Client: The site is mostly loops, with nonpolar side chains lying among acidic groups and exposed backbone. How does a binder cover the greasy parts without stranding the polar ones? The target is an SgcJ/EcaC family oxidoreductase, and the binder is a 67-residue minibinder.

Target: MASSASQAGAEDTTTPSTDEKAIRDLVEAWAQAVRDGDMDGVLAHHTMDVVMFDVPLPLQRTGLAAYRAAWEPFLSGGPHRGFTLGELSITAGGAAAFCHALVRVGDENDFAVRLTLGLVKARGRWLIAHEHHSAPLAEG

Starting binder: SLTEREKREKAERLLAEALREFFAEHPEKKRLYESTGDPEIRRQILQEANAGNSWIDQVLVIQMLGI

Backbone model:
């Protein structure tokens, strides 16, 4: 009685790497879709009500239609093979997670953009609910 | 990789080119930019022009020039 409950609990509670692996695969698939110019792949892992913050105006974009519109000019310029995530760090809880990374876009740019994602788990699947792109202002 | 001075110089070139293209397409905005005394109107026009740059170039312009 006690040993079977103990074994199930220990194995179940010691695998944050399962959620971390799922989120890592999701984020890398998203980045690969960006490199490939694959809009469907860029959208595929986001909630319908995603909120995006980006460096240029507007202050925020809400929903997949606005999210798609934000990415359309970038993706229509062709593949972005240099689009790279560095230092991806994932913190996963049971139903919510966040991660952050540094973003490089092309050969001339170092990692110049910061990416933060907020994720939710719905019906066993992780989805991006918040996507934040930021960059520090330079001092003149 | 570029130094901060080189990034600022690139951002200045990108914004100047974007303004030239924007004003060619929107001569009424050029007249407004040249005649207004309102710095907020000038900044809005700079932001509108910058929106014509690619995303990463828009980011560089904002980062280096504060518009």
């Amino acid at each position: 009685m006690a040993s079977s409950a103990s074994q199930a609990g220990a194995e179940d509670t010691t695998t944050p790497s399962t959620d971390e692996k799922a989120i890592r695969d999701l984020v890398e698939a998203w980045a690969q879709a960006v490199r490939d110019g694959d809009m469907d792949g860029v959208l595929a892992h986001h909630t319908m009500d995603v909120v995006m913050f980006d460096v240029p105006l507007p202050l925020q974009r809400t929903g997949l239609a606005a999210y798609r519109a934000a990415w359309e000019p970038f993706l229509s310029g062709g593949p972005h093979r240099g689009f790279t995530l560095g230092e991806l760090s994932i913190t996963a809880g049971g139903a919510a997670a966040f991660c952050h990374a540094l973003v490089r876009v092309g050969d001339e740019n170092d990692f110049a953009v910061r990416l933060t994602l907020g994720l939710v788990k719905a019906r066993g699947r992780w989805l991006i609910a918040h996507e934040h792109h930021s960059a520090p202002l330079a001092e003149g | 990789s570029l130094t901060e001075r080189e990034k600022r110089e690139k951002a200045e070139r990108l914004l100047a080119e974007a303004l030239r293209e924007f004003f060619a397409e929107h001569p009424e905005k050029k007249r407004l930019y040249e005649s207004t005394g309102d710095p907020e109107i000038r900044r809005q026009i700079l932001q509108e022009a910058n929106a014509g740059n690619s995303w990463i170039d828009q980011v560089l312009v904002i980062q280096m020039l504060g518009i």

Consultant: Each variant carries mutations in the binder and is compared with the parent, the best design so far. All structures and effects on binding here are computed, not measured.

Client: Binder Gln58, Val59 and Met64, in helix 4, rest against target Pro56, Val55 and Ala138, respectively. If I introduce p.Gln58Asn/p.Val59Thr/p.Met64Leu, does predicted binding go down?

Consultant: Yes, it drops sharply, and no reliable bound arrangement emerges. Shorter or more polar side chains may cover target Val55 and Pro56 poorly, but no mutation is isolated.

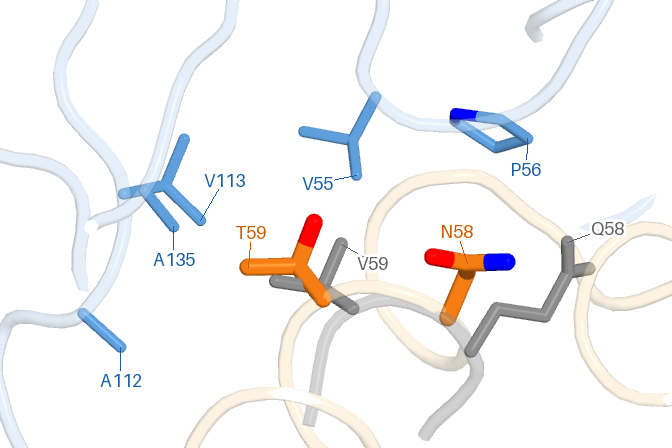
Binder p.Val59Thr/p.Gln58Asn near target Val55 and Pro56, with old side chains gray, new ones orange and target residues blue. Here and below, any dashes link polar atoms that lie close in one sampled model; some don't hold up in repeat predictions, and the text doesn't count them.

Client: Does p.Gln58His alone, at that contact with target Pro56, reduce the predicted hold?

Consultant: Yes, greatly, and the binder's placement becomes uncertain. A rigid ring may not fit where flexible glutamine does.

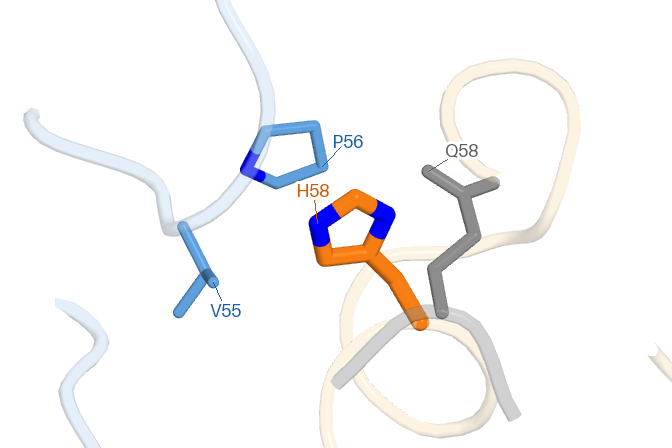
Binder p.Gln58His beside target Val55 and Pro56.

Client: In helix 4, binder Trp55 hydrogen-bonds to target Asp54 and nestles among target Pro56, Phe74, Val105, Val113 and His133. Binder Gln63 bonds to the target backbone at Pro136 and Ala138, and binder Met64 meets that alanine. Is p.Trp55Tyr/p.Gln63His/p.Met64Gln a predicted gain, loss or neutral?

Consultant: A large loss, with no trustworthy pose. Disturbing both hydrogen-bonding positions together may be too much.

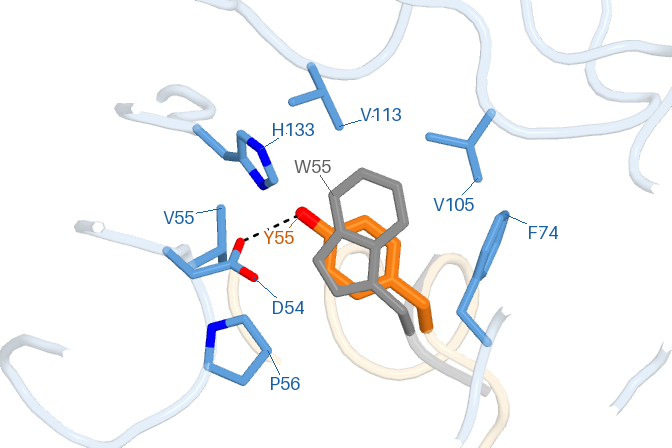
Binder p.Trp55Tyr amid target Asp54, Val55, Pro56 and Phe74.

Client: What's the predicted outcome of p.Trp55Tyr alone, at that site by target Asp54?

Consultant: An improvement, so this becomes the parent. Tyrosine keeps the bond to target Asp54 and contact with Pro56, while binder Gln47 gains contact with target Leu57. The smaller ring touches less of the target, so contacts don't fully explain the gain; its hydroxyl may suit the carboxylate better. The preceding loss evidently involves the accompanying mutations.

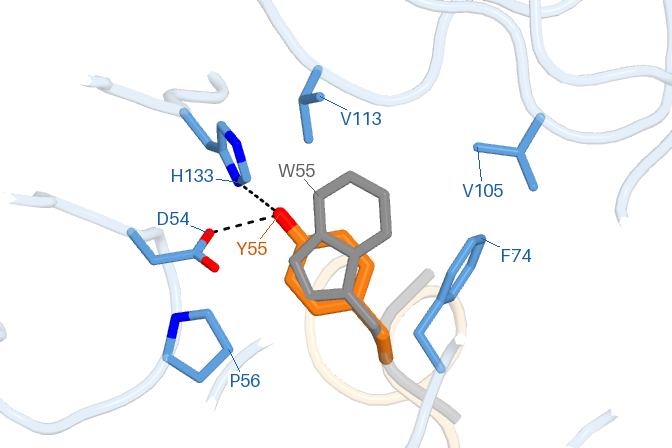
Binder p.Trp55Tyr with target Asp54, Pro56, Phe74 and His133.

Client: Binder Tyr55 holds target Asp54, while binder Val59 and Ile62 cover target Val55. Would p.Tyr55Leu/p.Val59Trp/p.Ile62Leu be expected to raise or lower binding?

Consultant: Lower it substantially, leaving no credible docking. Leucine cannot hydrogen-bond through its side chain, and tryptophan may crowd target Val55.

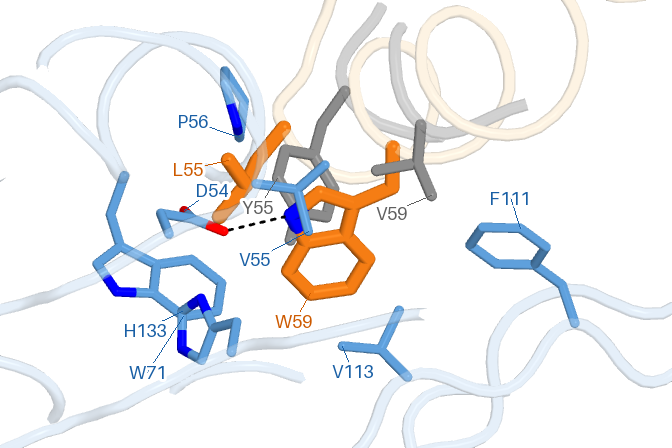
Binder p.Tyr55Leu/p.Val59Trp near target Asp54, Val55 and Pro56.

Client: Binder Glu4, in helix 1, grazes target Ala138 and Glu139; binder Gln58 and Ile62 meet target Pro56. Would p.Glu4Val/p.Gln58Pro/p.Ile62Gly bind more weakly or more strongly than the parent?

Consultant: Much more weakly, by prediction, with the pose unresolved. Proline and glycine both tend to destabilize helices, and glycine also removes a nonpolar side chain.

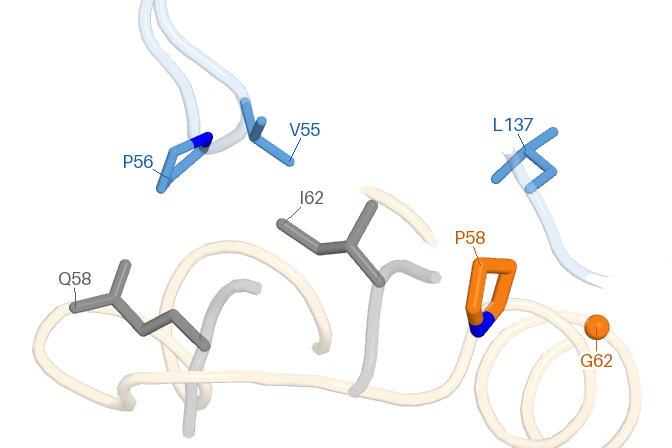
Binder p.Gln58Pro/p.Ile62Gly laid onto the parent's pose, near target Val55 and Pro56.

Client: If I introduce p.Tyr55Ser, replacing the ring against target Asp54 and Pro56, does predicted binding go down?

Consultant: Yes, steeply, and no dependable complex appears. Serine retains a hydroxyl, but probably lacks both the reach to target Asp54 and the surface to cover its neighbours.

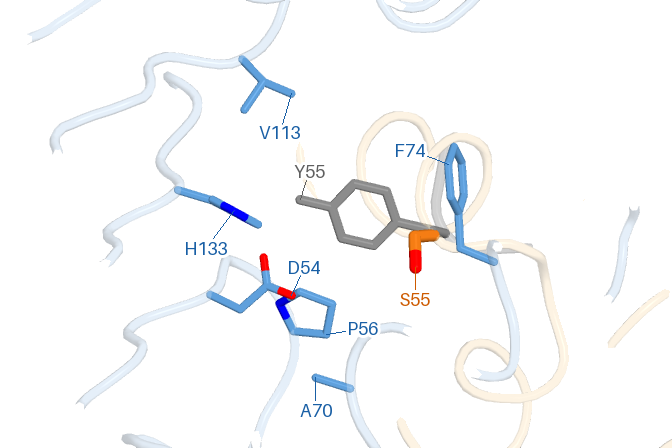
Binder p.Tyr55Ser with target Asp54, Pro56 and Phe74.

Client: Binder Val59 touches target Val55, while binder Gln63 and Met64 lie along target Pro136 to Ala138. Does p.Val59Trp/p.Gln63Ile/p.Met64Tyr loosen the modelled hold?

Consultant: Yes, severely; the new contacts cannot be assigned. Isoleucine lacks the amide that bonds to target Pro136, and the added rings may be too bulky.

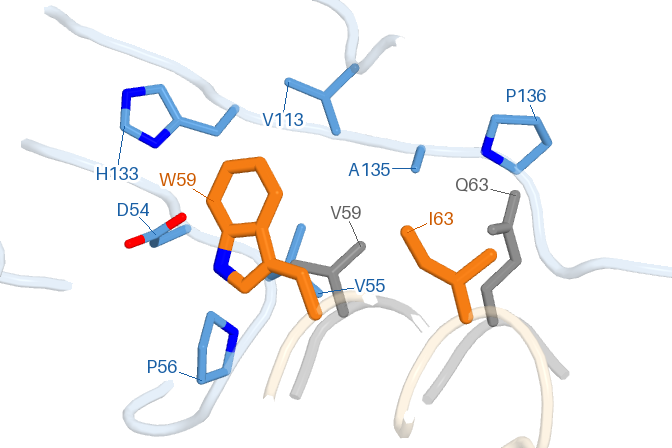
Binder p.Val59Trp/p.Gln63Ile near target Val55 and Pro136.

Client: Binder Arg8, in helix 1, brushes target Ala138 to Gly140; binder Tyr55 and Gln63 bond to target Asp54 and Pro136. How would you label p.Arg8Leu/p.Tyr55Arg/p.Gln63Trp: gain, loss or neutral?

Consultant: A large predicted loss, without a convincing pose. Arginine could pair with aspartate in principle, but may substitute poorly for a compact ring, and the glutamine amide disappears too.

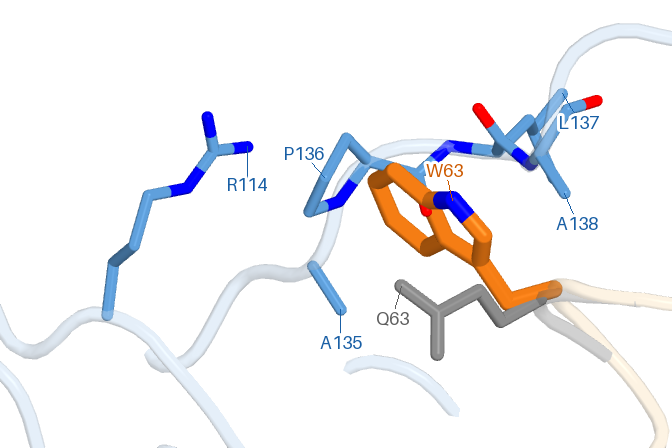
Binder p.Gln63Trp superimposed on the parent's pose, by target Pro136, Leu137 and Ala138.

Client: Binder Lys7 skims target Asp110, and binder Ile56 and Val59 contact target Val105 and Val55. What's the computed outcome of p.Lys7Arg/p.Ile56Pro/p.Val59Leu?

Consultant: A large reduction. The arginine skims target Asn109, the proline meets target Phe74 and Asp107, and the leucine reaches target Val55, Pro56 and Phe111. New contacts need not mean a better fit: losing target Val105, or placing proline in helix 4, may outweigh them.

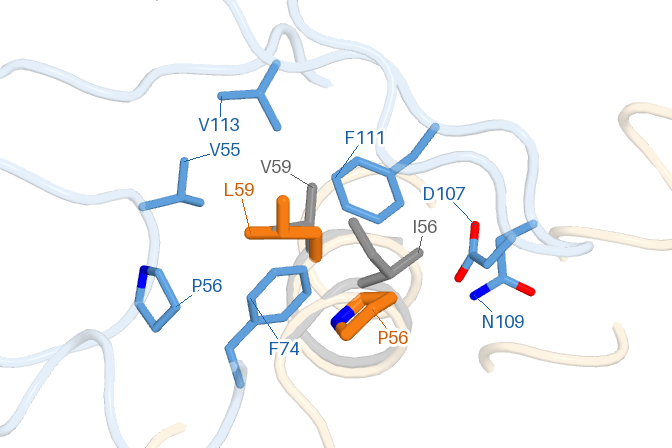
Binder p.Val59Leu/p.Ile56Pro among target Val55, Phe74, Asp107 and Phe111.

Client: Binder Glu4 grazes the target's tail, Ile56 covers target Val105, and binder Gln63 engages target Pro136 to Ala138. Should p.Glu4Asp/p.Ile56Glu/p.Gln63Glu raise or lower predicted binding?

Consultant: Lower it. Binder Asp4 has no lasting contact, and Glu56 only brushes the target. Binder Glu63 keeps its backbone bond to target Ala138 but loses target Pro136 and Leu137. Plausibly charge suits the nonpolar patch poorly, and a carboxylate cannot donate a hydrogen bond to a backbone carbonyl.

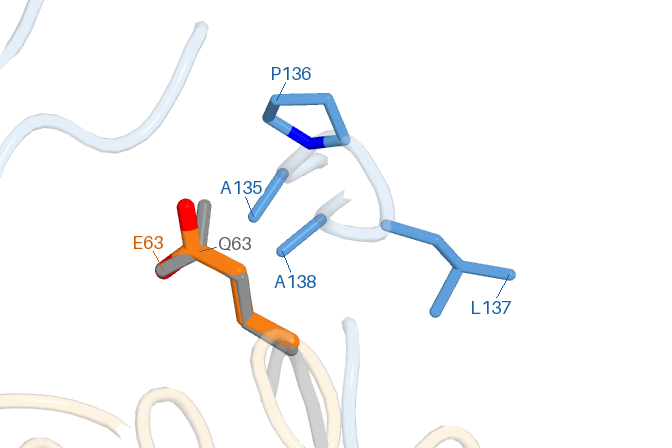
Binder p.Gln63Glu alongside target Pro136, Leu137 and Ala138.

Client: Binder Lys7, in helix 1, only just reaches target Asp110. Would p.Lys7Phe make binding weaker or stronger?

Consultant: Far weaker, in the prediction. Phenylalanine finds no stable partner, and the binder shifts. Positive charge near target Asp110 may help orient it, though so faint a contact hardly explains the size of the loss.

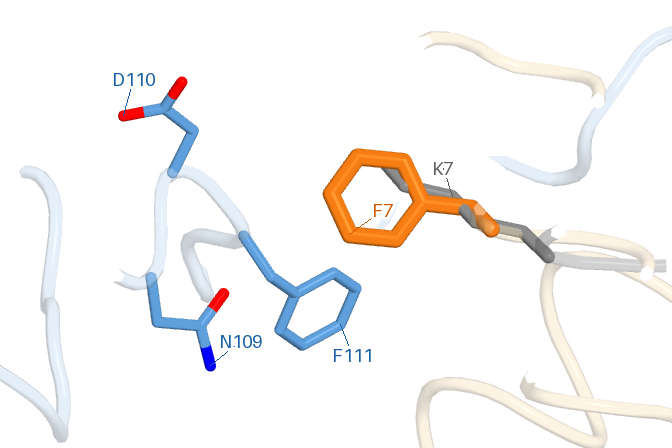
Binder p.Lys7Phe near target Asn109, Asp110 and Phe111.

Client: Binder Glu4 and Met64 sit by target Ala138, and binder Tyr55 bonds to target Asp54. With p.Glu4Lys/p.Tyr55Ser/p.Met64Lys, does expected binding go down?

Consultant: Yes, it falls a long way, with no clear binding mode. The serine mutation does comparable damage alone, so this says little about the lysines.

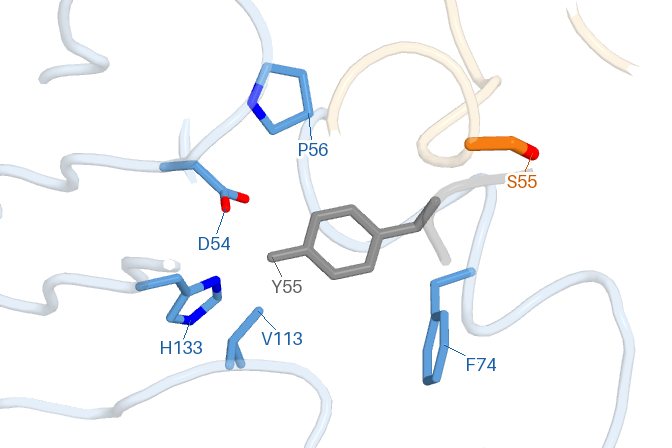
Binder p.Tyr55Ser overlaid on the parent's pose, near target Asp54 and Pro56.

Client: Binder Gln47, in helix 3, leans on target Leu57; binder Gln58 and Gln63 meet target Pro56 and Pro136. Does p.Gln47Met/p.Gln58Ile/p.Gln63Leu reduce the predicted hold?

Consultant: Yes, drastically, and the binder cannot be placed reliably. Greasier side chains are not automatically better here, perhaps because glutamine offers hydrogen bonding as well as packing.

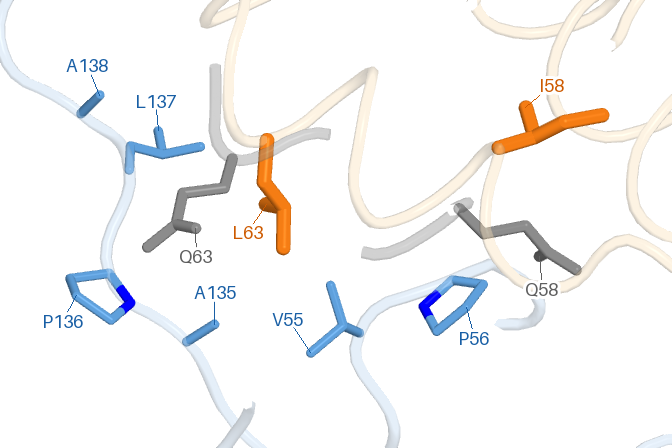
Binder p.Gln63Leu/p.Gln58Ile laid onto the parent's pose, near target Pro56 and Pro136.

Client: In the binder's loops, Thr36 has no regular partner and Gly66 grazes target Leu137; binder Gln58 lies against target Pro56. Is p.Thr36Ser/p.Gln58Lys/p.Gly66Pro a gain, loss or neutral?

Consultant: A predicted loss. The lysine scarcely reaches target Pro56, neither loop residue holds a contact, and binder Gln47 leaves target Leu57. Looser coverage of that target loop is a plausible cause.

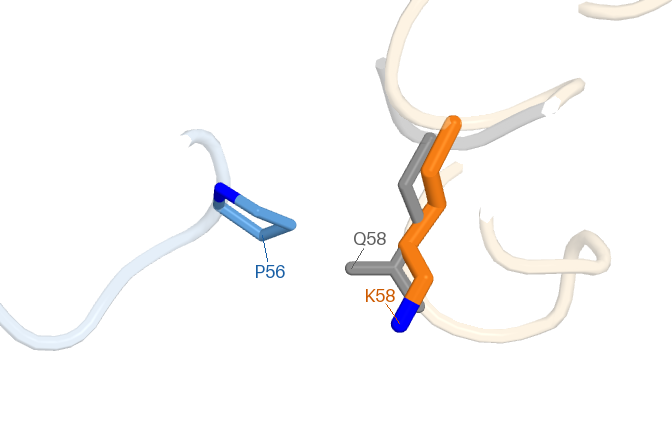
Binder p.Gln58Lys beside target Pro56.

Client: Binder Glu25 and Glu40, in helices 1 and 3, make no consistent target contact, while Met64 rests on target Ala138. What's the predicted outcome of p.Glu25Ala/p.Glu40Ala/p.Met64Gln?

Consultant: An improvement, and all three mutations enter the parent. The alanines remain off the interface and the glutamine only brushes target Ala138, so contacts don't explain it. Less negative charge near an acidic site, or alanine's liking for helices, might contribute.

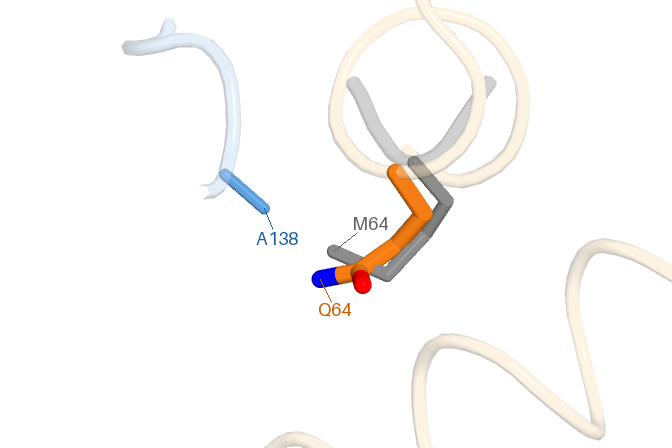
Binder p.Met64Gln beside target Ala138.

Client: Binder Glu4 skims target Ala138, binder loop residue Asn53 has no fixed partner, and Ile56 covers target Val105. Would p.Glu4Pro/p.Asn53Leu/p.Ile56Leu be expected to raise or lower binding?

Consultant: Raise it, making this the parent. Binder Pro4 and Leu53 have no persistent target contact, and Leu56 still covers target Val105. Leucine may fit there better, but nothing isolates it. Binder Lys7 loses a salt bridge to target Asp110, so that pairing seems dispensable.

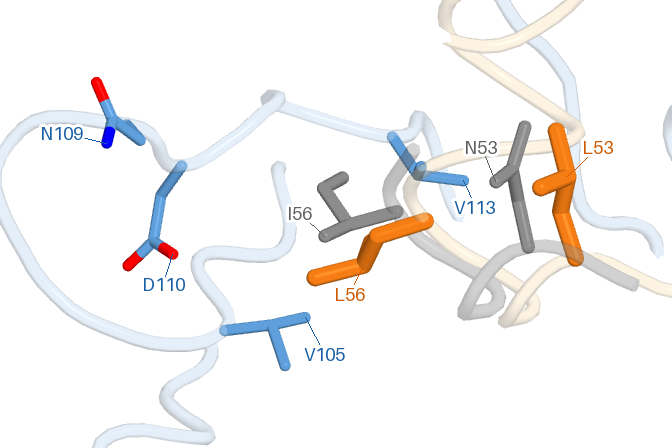
Binder p.Ile56Leu/p.Asn53Leu near target Val105, Asn109 and Asp110.

Client: Binder Ile41, in helix 3, has no sustained target contact. Would p.Ile41Asp make predicted binding weaker or stronger?

Consultant: Probably neither; it is roughly equal, and the parent stays. Aspartate also remains off the interface, which presumably explains the tolerance.

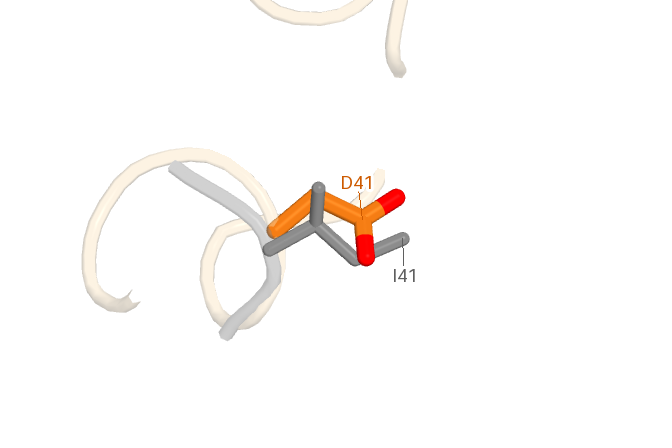
Binder p.Ile41Asp, with no target residue close enough to draw.

Client: Which design is best overall?

Consultant: The one carrying p.Glu4Pro/p.Glu25Ala/p.Glu40Ala/p.Asn53Leu/p.Trp55Tyr/p.Ile56Leu/p.Met64Gln. It is predicted to bind far better than the start, with a confidently modelled interface.

Final binder: SLTPREKREKAERLLAEALREFFAAHPEKKRLYESTGDPAIRRQILQEANAGLSYLDQVLVIQQLGI

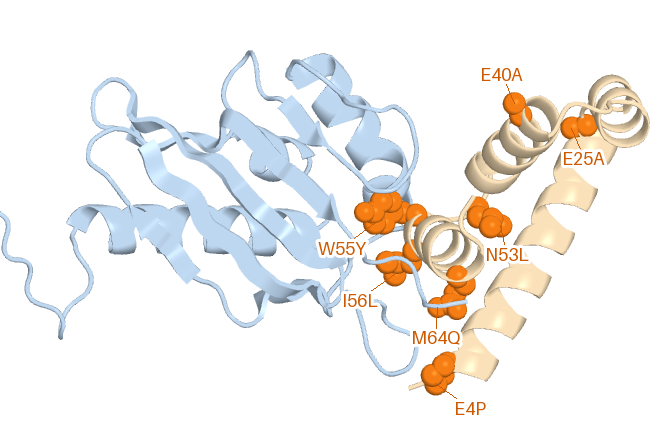
The final complex, with the target pale blue, the binder pale orange and side chains that differ from the start as orange spheres.

Client: So what does this target want from a binder?

Consultant: The predictions favor an interface carried by helix 4, with nonpolar packing between hydrogen-bonding anchors. At binder position 55 they favor tyrosine, which in the final design bonds to target Asp54 and His133 and lies against target Pro56 and Phe74. At binder position 63 they favor glutamine, which bonds to the backbone of target Pro136, rests on target Leu137 and pairs its own backbone with target Ala138.

Between these, they favor moderately sized aliphatic side chains: binder Leu56 on target Val105, and binder Val59 and Ile62 over target Val55. Binder Gln58 and Gln47 cover target Pro56 and Leu57.

Single mutations argue against serine at binder position 55, histidine at 58 and phenylalanine at 7. Less directly, the combined variants argue against proline or glycine in helix 4, tryptophan at 59, acids at 56 or 63, and giving up the amide at 63.